The target was a HEAT repeat domain-containing protein from Bacillota.

Target sequence: MNDQKEIEKIKKLTEKKKTAPIIKMMGKADSDVLVVALDALGKIGDEDSFNMITHYLEHEDAKVRVAACKAALVIDTEYMKTRVRHQLMVETDPEAKKQMQEAMNSSKETRV

Starting antibody Fv, with VH and VL each numbered sequentially: VH: QVQLQESGPGLVKPSQTLSLTCSFSGFSLSTTAVAVGWIRQPSGKGLEWLAYIFEDGDASYNPSLKSRLTISKDTSKNQVSLKITSVTAADTAVYFCARADLWAFKYWGQGTLVTVSS VL: DIQMTQSTSSLSASVGDRVTITCRASQRVFNIVAWYQQKPGKAVKLLIYYASSLQSGVPSRFSGSGSGTDYTLTISSLQQEDFATYFCQQYLSDTGTFGQGTKLEIK

Here is the predicted structure of the unmutated complex.
């Protein structure tokens, strides 16, 4: 039982909005689990989730940085949009930069 | 070194349009993930944000004034402009431009006084 | 809109005093709160961002704290140059609202 067991646990914790256990799991999780955890925190959107997503925007793995940006955009605050704009400007991984730009563009589609 | 400077008309007659320009140096909207915005302060009163604009042209306006405000940018000139239509004496204030960084308005201009007087 | 309320419009204090200025948000702002200092004839100065982070070049006697809806700015030992007007701001939402200001005056 590798990542799949942890992913299933995160999904159950998300349904109950149990932020603290998800954050505890993130401290030892690999990047695939972190991506799922960050998506969960974006959906919960409480203060601890908000702060943890902000921390992971600067993670060493580009896949995790993309997941953090997507989660930040789900929370949908002016501050988080500003943080994603900053990350997009400084992002050095071309595929991550492309995915962050696509996520930012999708978040603006409702501006007609 | 980041610097911002406001320029405006000083005196405007009621019902006219107030036009303000913020010229800045030490950064560019095209290369920096920031916003440039306008805040005003009527004499003896508090700070009231008006509008700000990002590098992609996305703008936000104070809802109580939105129908009278237009913010725009000229990236090649490092300028941001604000127009306020149909001014009254209530629009008399010191007008500041400022750069909003990731977390707050970090850099401010010195302000320019605009008086609306018949 | 998220409103920021500074219930005290002016406060008198002496050099050396510990001063606390409060700000209340109309809803949770996730620590996305800034504090500014304004003196006549000078540019507005950012003191604190993210509720408690001290801006570079700001003396360590300034500190910020709070969570949820309640935030404070503290000056641990007031200096002559600290007499000014202080504003809080939330910058979580796209309306970026300021508090009404608290003027700190010499007693």
């Amino acid at each position: 039982m590798n990542d799949q067991k942890e992913i299933e646990k995160i999904k159950k914790l998300t349904e109950k909005k149990k932020t603290a256990p998800i954050i505890k799991m993130m401290g030892k999780a690999d990047s695939d689990v972190l991506v799922v955890a960050l998506d969960a925190l974006g959906k919960i959107g409480d203060e601890d989730s908000f702060n943890m997503i902000t921390h992971y925007l600067e993670h060493e793995d580009a896949k995790v940085r993309v997941a953090a940006c997507k989660a930040a955009l789900v929370i949908d605050t002016e501050y988080m949009k500003t943080r994603v704009r900053h990350q997009l400007m400084v992002e050095t991984d071309p595929e991550a930069k492309k995915q962050m730009q696509e996520a930012m563009n999708s978040s603006k589609e409702t501006r007609v | 070194q980041v610097q911002l400077q406001e320029s405006g008309p000083g005196l405007v007659k009621p019902s006219q349009t107030l036009s303000l320009t913020c010229s800045f140096s030490g950064f560019s909207l095209s290369t920096t993930a920031v916003a440039v915005g306008w805040i005003r302060q009527p004499s003896g009163k508090g700070l009231e944000w008006l509008a700000y604009i990002f590098e992609d042209g996305d703008a936000s306006y104070n809802p109580s004034l939105k129908s009278r405000l237009t913010i725009s940018k000229d990236t090649s000139k490092n300028q941001v402009s604000l127009k306020i239509t149909s001014v009254t004496a209530a629009d008399t204030a010191v007008y500041f431009c400022a750069r909003a960084d990731l977390w707050a308005f970090k850099y401010w201009g010195q302000g320019t006084l605009v008086t609306v007087s018949s | 809109d998220i409103q920021m309320t500074q219930s005290t419009s002016s406060l008198s204090a002496s050099v050396g005093d510990r001063v606390t200025i409060t700000c209340r948000a109309s809803q949770r702002v996730f620590n996305i709160v800034a504090w500014y200092q304004q003196k006549p004839g000078k540019a507005v100065k950012l003191l604190i961002y993210y509720a408690s982070s001290l801006q570079s070049g700001v003396p360590s006697r300034f500190s910020g704290s709070g969570s949820g809806t309640d935030y404070t700015l503290t000056i641990s030992s007031l200096q002559q140059e600290d007499f000014a007007t202080y504003f809080c701001q939330q910058y979580l939402s796209d309306t970026g609202t300021f508090g009404q200001g608290t003027k700190l005056e010499i007693k």

All structures and effects on binding described here were computed, not measured in a laboratory.

## Step 1: VH S60T

Modelled in complex with the target, the VH S60T variant seemed to bind about as well as the starting design, which remained the template. In CDR-H2, serine had only grazed target E78, whereas threonine packed against it and formed a hydrogen bond. VH D58 also gained packing against target R85, but the added contacts brought no evident advantage.

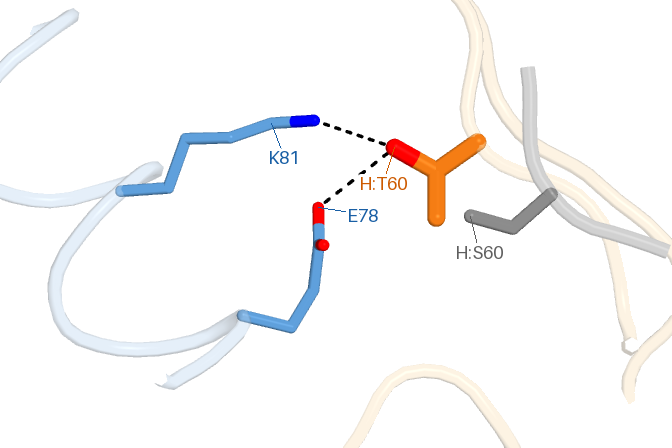
VH S60T beside target E78 and K81, with the old side chain in gray, the new one in orange and target residues in blue. Throughout, dashed lines are the polar contacts of just the one model drawn; some don't hold up in repeat predictions, and the text doesn't count them.

## Step 2: VH S30R

With VH S30R applied, predicted binding was roughly maintained, and the template was unchanged. This CDR-H1 serine had made marginal contact with target M89. The longer, positively charged arginine found no stable partner, and the salt bridge from VH D56 to target K108 was lost at no apparent net cost.

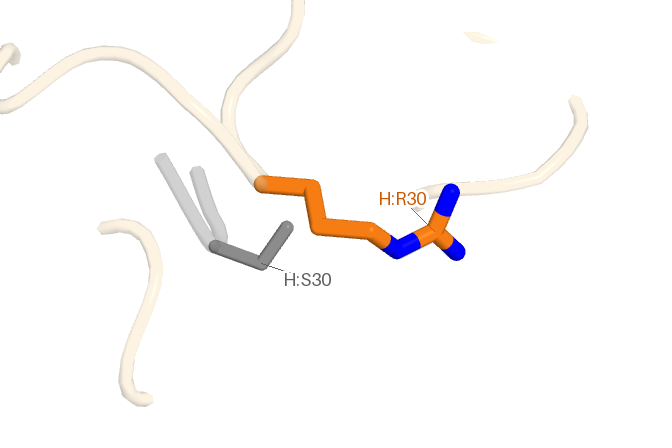
VH S30R, with no target residue near enough to be drawn.

## Step 3: VL F30N

For VL F30N, the computed effect on binding was neutral, and the substitution was not adopted. Asparagine lay against target E47 and F50, as the CDR-L1 phenylalanine had. An aromatic ring therefore seemed dispensable for these contacts in this template.

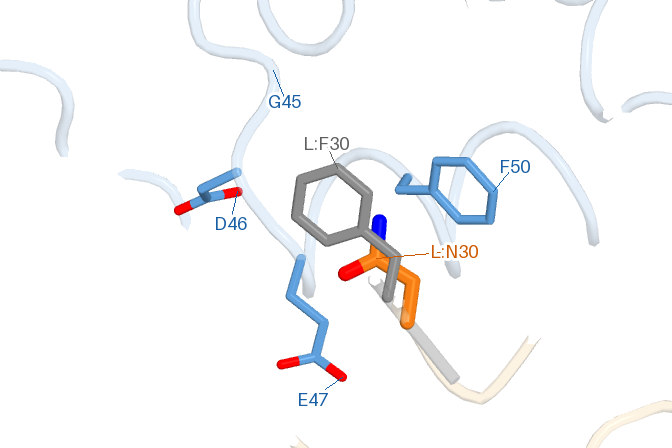
VL F30N with target G45, D46, E47 and F50.

## Step 4: VL L92F

Following VL L92F, predicted binding was reduced, so leucine was retained. In CDR-L3, it had packed against target F50 and T77 while its backbone hydrogen-bonded to the backbone of target E78 and Y79. The variant could not be placed reliably on the target. The larger, more rigid ring may have been difficult for this particular template to accommodate.

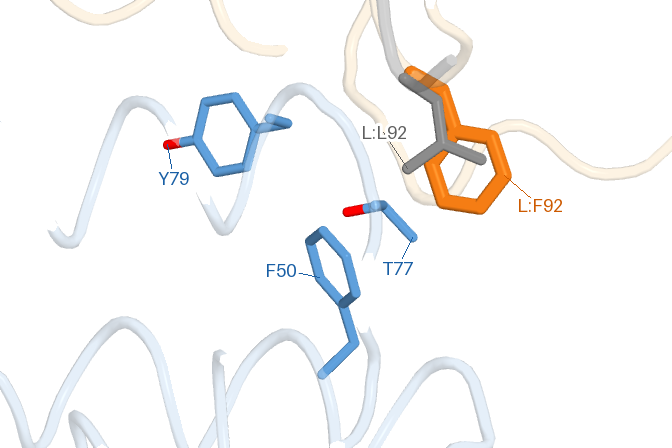
VL L92F with target F50, T77 and Y79.

## Step 5: VL I32Y

Relative to the template, VL I32Y was predicted to bind far worse and was discarded. The CDR-L1 isoleucine had rested against target F50 and Y79, giving their aromatic rings a compact nonpolar partner. No dependable model of the complex emerged with tyrosine, possibly because it was too long for that space.

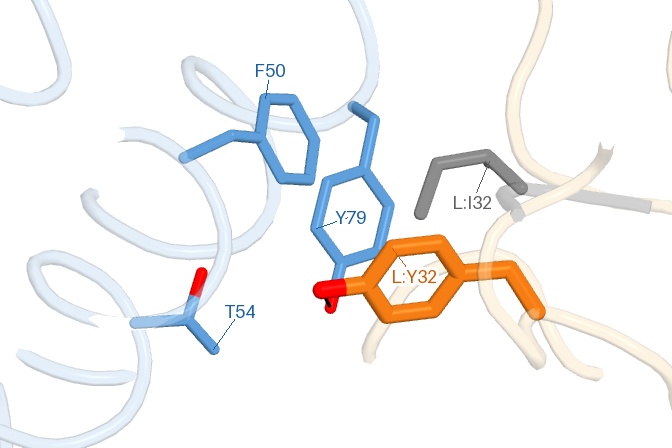
VL I32Y with target F50, T54 and Y79.

## Step 6: VH E55Y

The VH E55Y variant appeared to be a stronger binder in the model and became the template. Glutamate at this CDR-H2 position had scarcely reached target R85, despite their opposite charges. Tyrosine hydrogen-bonded to the backbone of target R85 and packed against both that residue and target M89. Its ring plausibly suited the methionine and the nonpolar stem of the arginine, while still allowing a polar contact. Elsewhere, VH D58 gained packing against target R85, and VH D56 lost its salt bridge to target K108.

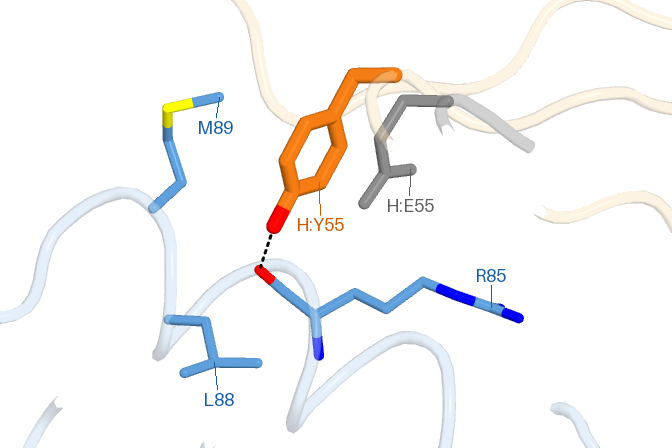
VH E55Y with target R85, L88 and M89.

## Step 7: VL L92E

With VL L92E in place, binding was expected to be sharply reduced, and the substitution was rejected. Leucine had packed against target F50 and T77, next to its backbone hydrogen bonds, but the variant had no well-defined binding mode. A likely explanation was the cost of placing a negative charge against a largely nonpolar patch, close to the acidic target E78.

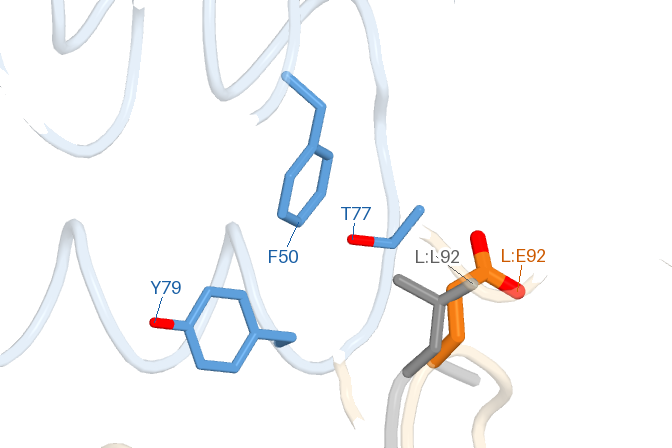
VL L92E with target F50, T77 and Y79.

## Step 8: VH S60Y

For VH S60Y, the binding prediction was strongly unfavorable, and serine was kept. In the current template, this CDR-H2 serine formed a hydrogen bond to target E78. With tyrosine, the position of the antibody became uncertain. Since threonine had been tolerated earlier and all three residues carry a hydroxyl, bulk was the probable cause.

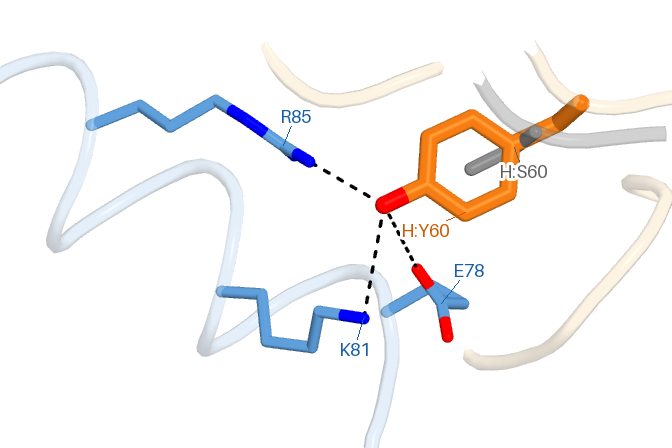
VH S60Y with target E78, K81 and R85.

## Step 9: VH D56Y

After VH D56Y, computed binding fell steeply, and the template stood. The CDR-H2 aspartate had formed a salt bridge with target R85, which an uncharged tyrosine could not replace. The variant gave no trustworthy complex, so the lost charge and the added bulk both remained possible explanations.

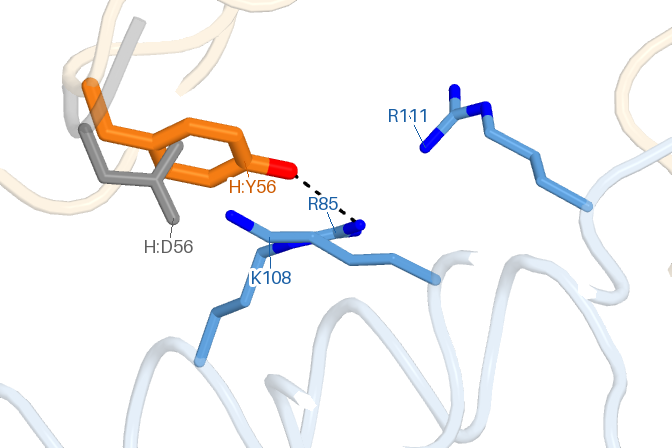
VH D56Y with target R85, K108 and R111.

## Step 10: VL S93Y

Compared with the template, VL S93Y was predicted to bind far better, and it was carried forward alongside VH E55Y. Both serine and tyrosine at this CDR-L3 position only brushed target E78, and the neighboring VL D94 ceased to pack against that residue. The contacts did not account for the large gain.

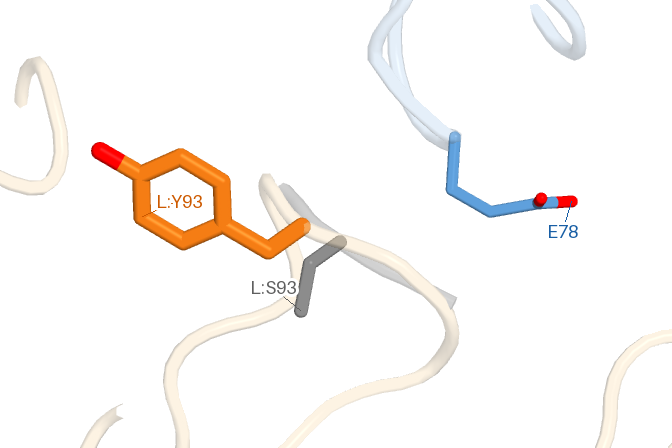
VL S93Y with target E78.

## Step 11: VL F30H

As modelled, the VL F30H variant was a much weaker binder and was set aside. Histidine preserved the CDR-L1 packing against target E47 and F50, and VL Y93 gained a contact with target T77, so the contacts offered no explanation. Polarity alone was an unconvincing cause, because asparagine had been tolerated here, although in an earlier template.

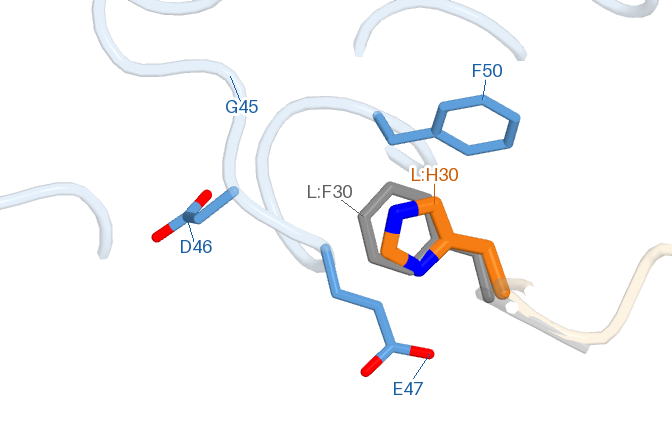
VL F30H with target G45, D46, E47 and F50.

## Step 12: VH W103G

With VH W103G applied, predicted binding was enhanced, and the substitution joined VH E55Y and VL S93Y in the template. The CDR-H3 tryptophan had made no consistent contact with the target, and glycine came only just within reach of target T82. So faint a contact hardly explained the gain. Removing a bulky side chain, or freeing the backbone, may have helped the loop settle against the target helix.

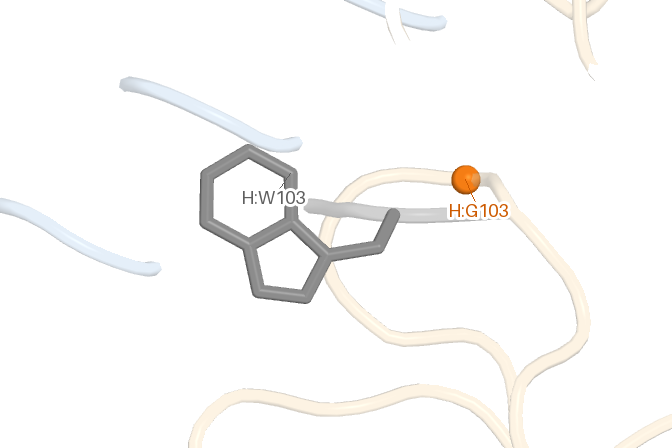
VH W103G, with the previous binder superimposed on the new pose and no target residue close enough to be drawn.

## Step 13: VL N31P

The computed effect of VL N31P on binding was unfavorable, and asparagine was retained. Proline packed against target E47, which the CDR-L1 asparagine had only skimmed, and VH D58 gained a salt bridge to target K108. These additions did not explain the decline. Proline restricts the backbone and lacks an amide hydrogen, which may have strained the loop.

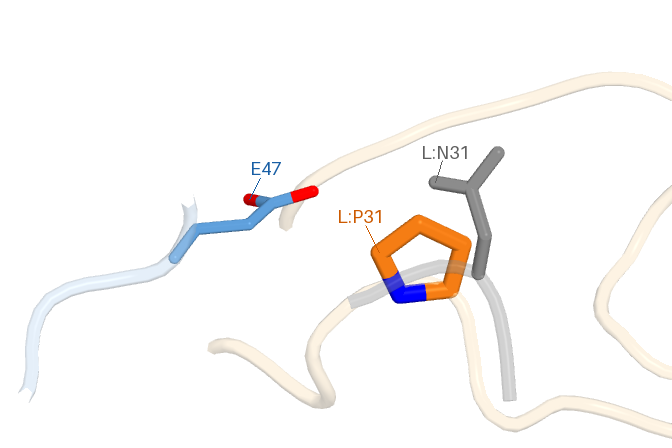
VL N31P with target E47.

## Step 14: VL D94A

Following VL D94A, predicted binding was essentially unaltered, and the template was kept. Aspartate and alanine each made only glancing contact with target E78. The negative charge at this CDR-L3 position thus seemed neither to help nor to hinder appreciably.

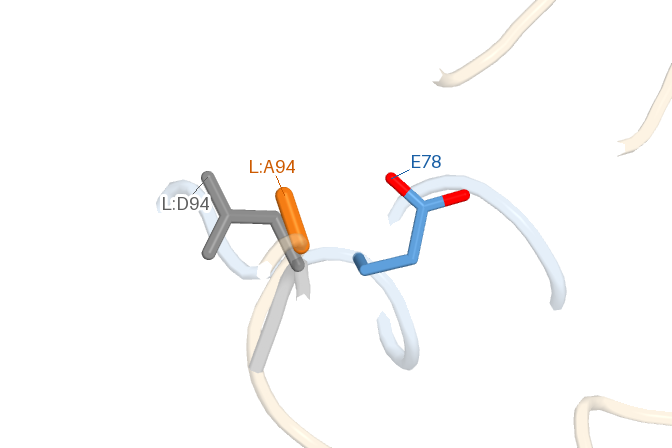
VL D94A with target E78.

## Step 15: VH K106S

Relative to the template, VH K106S was expected to bind about equally well and was not carried forward. Neither lysine nor serine at this CDR-H3 position engaged the target consistently, which probably explained why a shorter, uncharged side chain made so little difference.

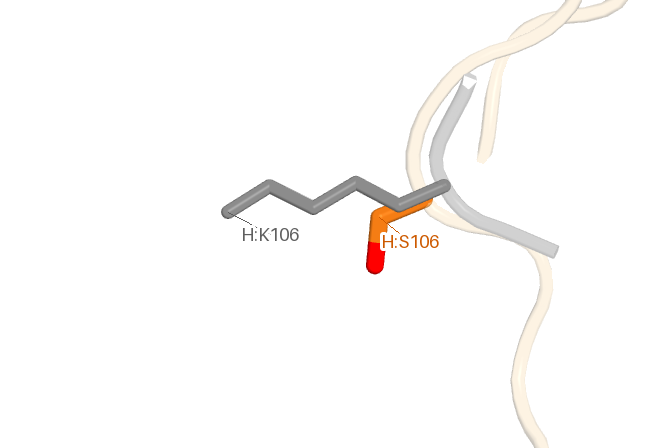
VH K106S, with no target residue within drawing range.

## Step 16: VL L92Y

In the modelled complex, the VL L92Y variant seemed no different as a binder, and leucine stayed in the template. Tyrosine kept the CDR-L3 packing against target F50 and T77 and the backbone hydrogen bonds to target E78 and Y79, while extending its packing to target Y79 and M80. VL F30 gained contact with target D46, but VH L102 no longer packed against target R83. The gains and the loss may have offset each other.

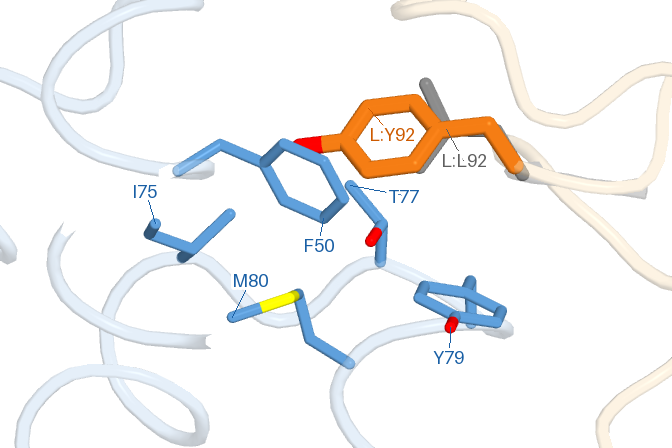
VL L92Y with target F50, I75, T77, Y79 and M80.

## Step 17: VL L92F

With VL L92F applied to the current template, predicted binding was maintained, and the substitution was not adopted. Phenylalanine preserved the contacts of leucine, adding packing against target Y79 and a backbone hydrogen bond to target T77. Again, VL F30 reached target D46 while VH L102 lost target R83. The same substitution had been unfavorable in step 4, suggesting that tolerance for a ring here depended on the substitutions adopted since.

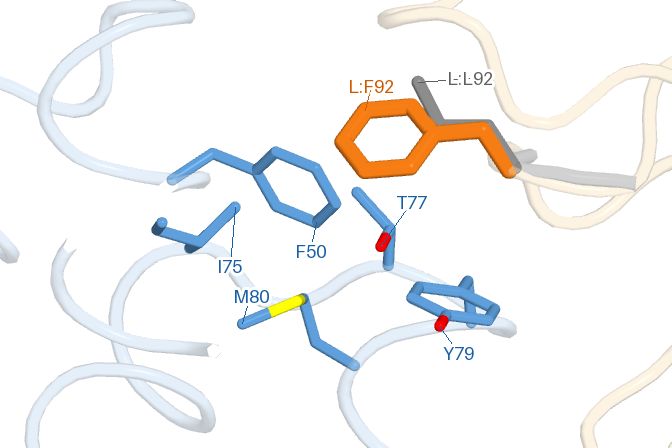
VL L92F with target F50, I75, T77, Y79 and M80.

## Final design and target preferences

The best design combined VH E55Y, VH W103G and VL S93Y. It was predicted to bind far better than the starting design, and its interface was modelled with confidence.

Final sequences: VH: QVQLQESGPGLVKPSQTLSLTCSFSGFSLSTTAVAVGWIRQPSGKGLEWLAYIFYDGDASYNPSLKSRLTISKDTSKNQVSLKITSVTAADTAVYFCARADLGAFKYWGQGTLVTVSS VL: DIQMTQSTSSLSASVGDRVTITCRASQRVFNIVAWYQQKPGKAVKLLIYYASSLQSGVPSRFSGSGSGTDYTLTISSLQQEDFATYFCQQYLYDTGTFGQGTKLEIK

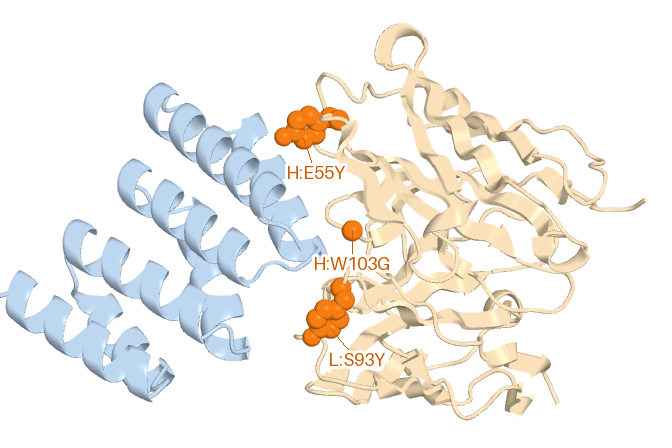
The final complex, with the target in pale blue, the binder in pale orange and side chains that differ from the start as orange spheres.

On the VH side, the predictions favored aromatic and acidic residues around target R85. VH F54 and Y55 packed against it, with the tyrosine also reaching its backbone and target M89. VH D56 and D58 formed salt bridges to target R85, and VH D56 also paired with target K108 in the final model. Target E78 took hydrogen bonds from VH Y52 and S60, the latter a position suited to a small hydroxyl side chain. The nonpolar VH A33 and L102 between them covered target R83, H86 and M89.

On the VL side, the predictions favored largely nonpolar packing over target F50 and Y79, supplied by VL F30, I32, Y50, Y91 and L92. VL L92 also paired its backbone with that of target E78 and Y79, and VL R28 formed a salt bridge to target E47. Tyrosine at VL 93 and glycine at VH 103 were preferred despite making little direct contact.

The predictions argued most strongly against tyrosine at VL 32, VH 56 or VH 60, glutamate at VL 92 and histidine at VL 30, and also against proline at VL 31. Aromatic residues at VL 92 at best matched leucine.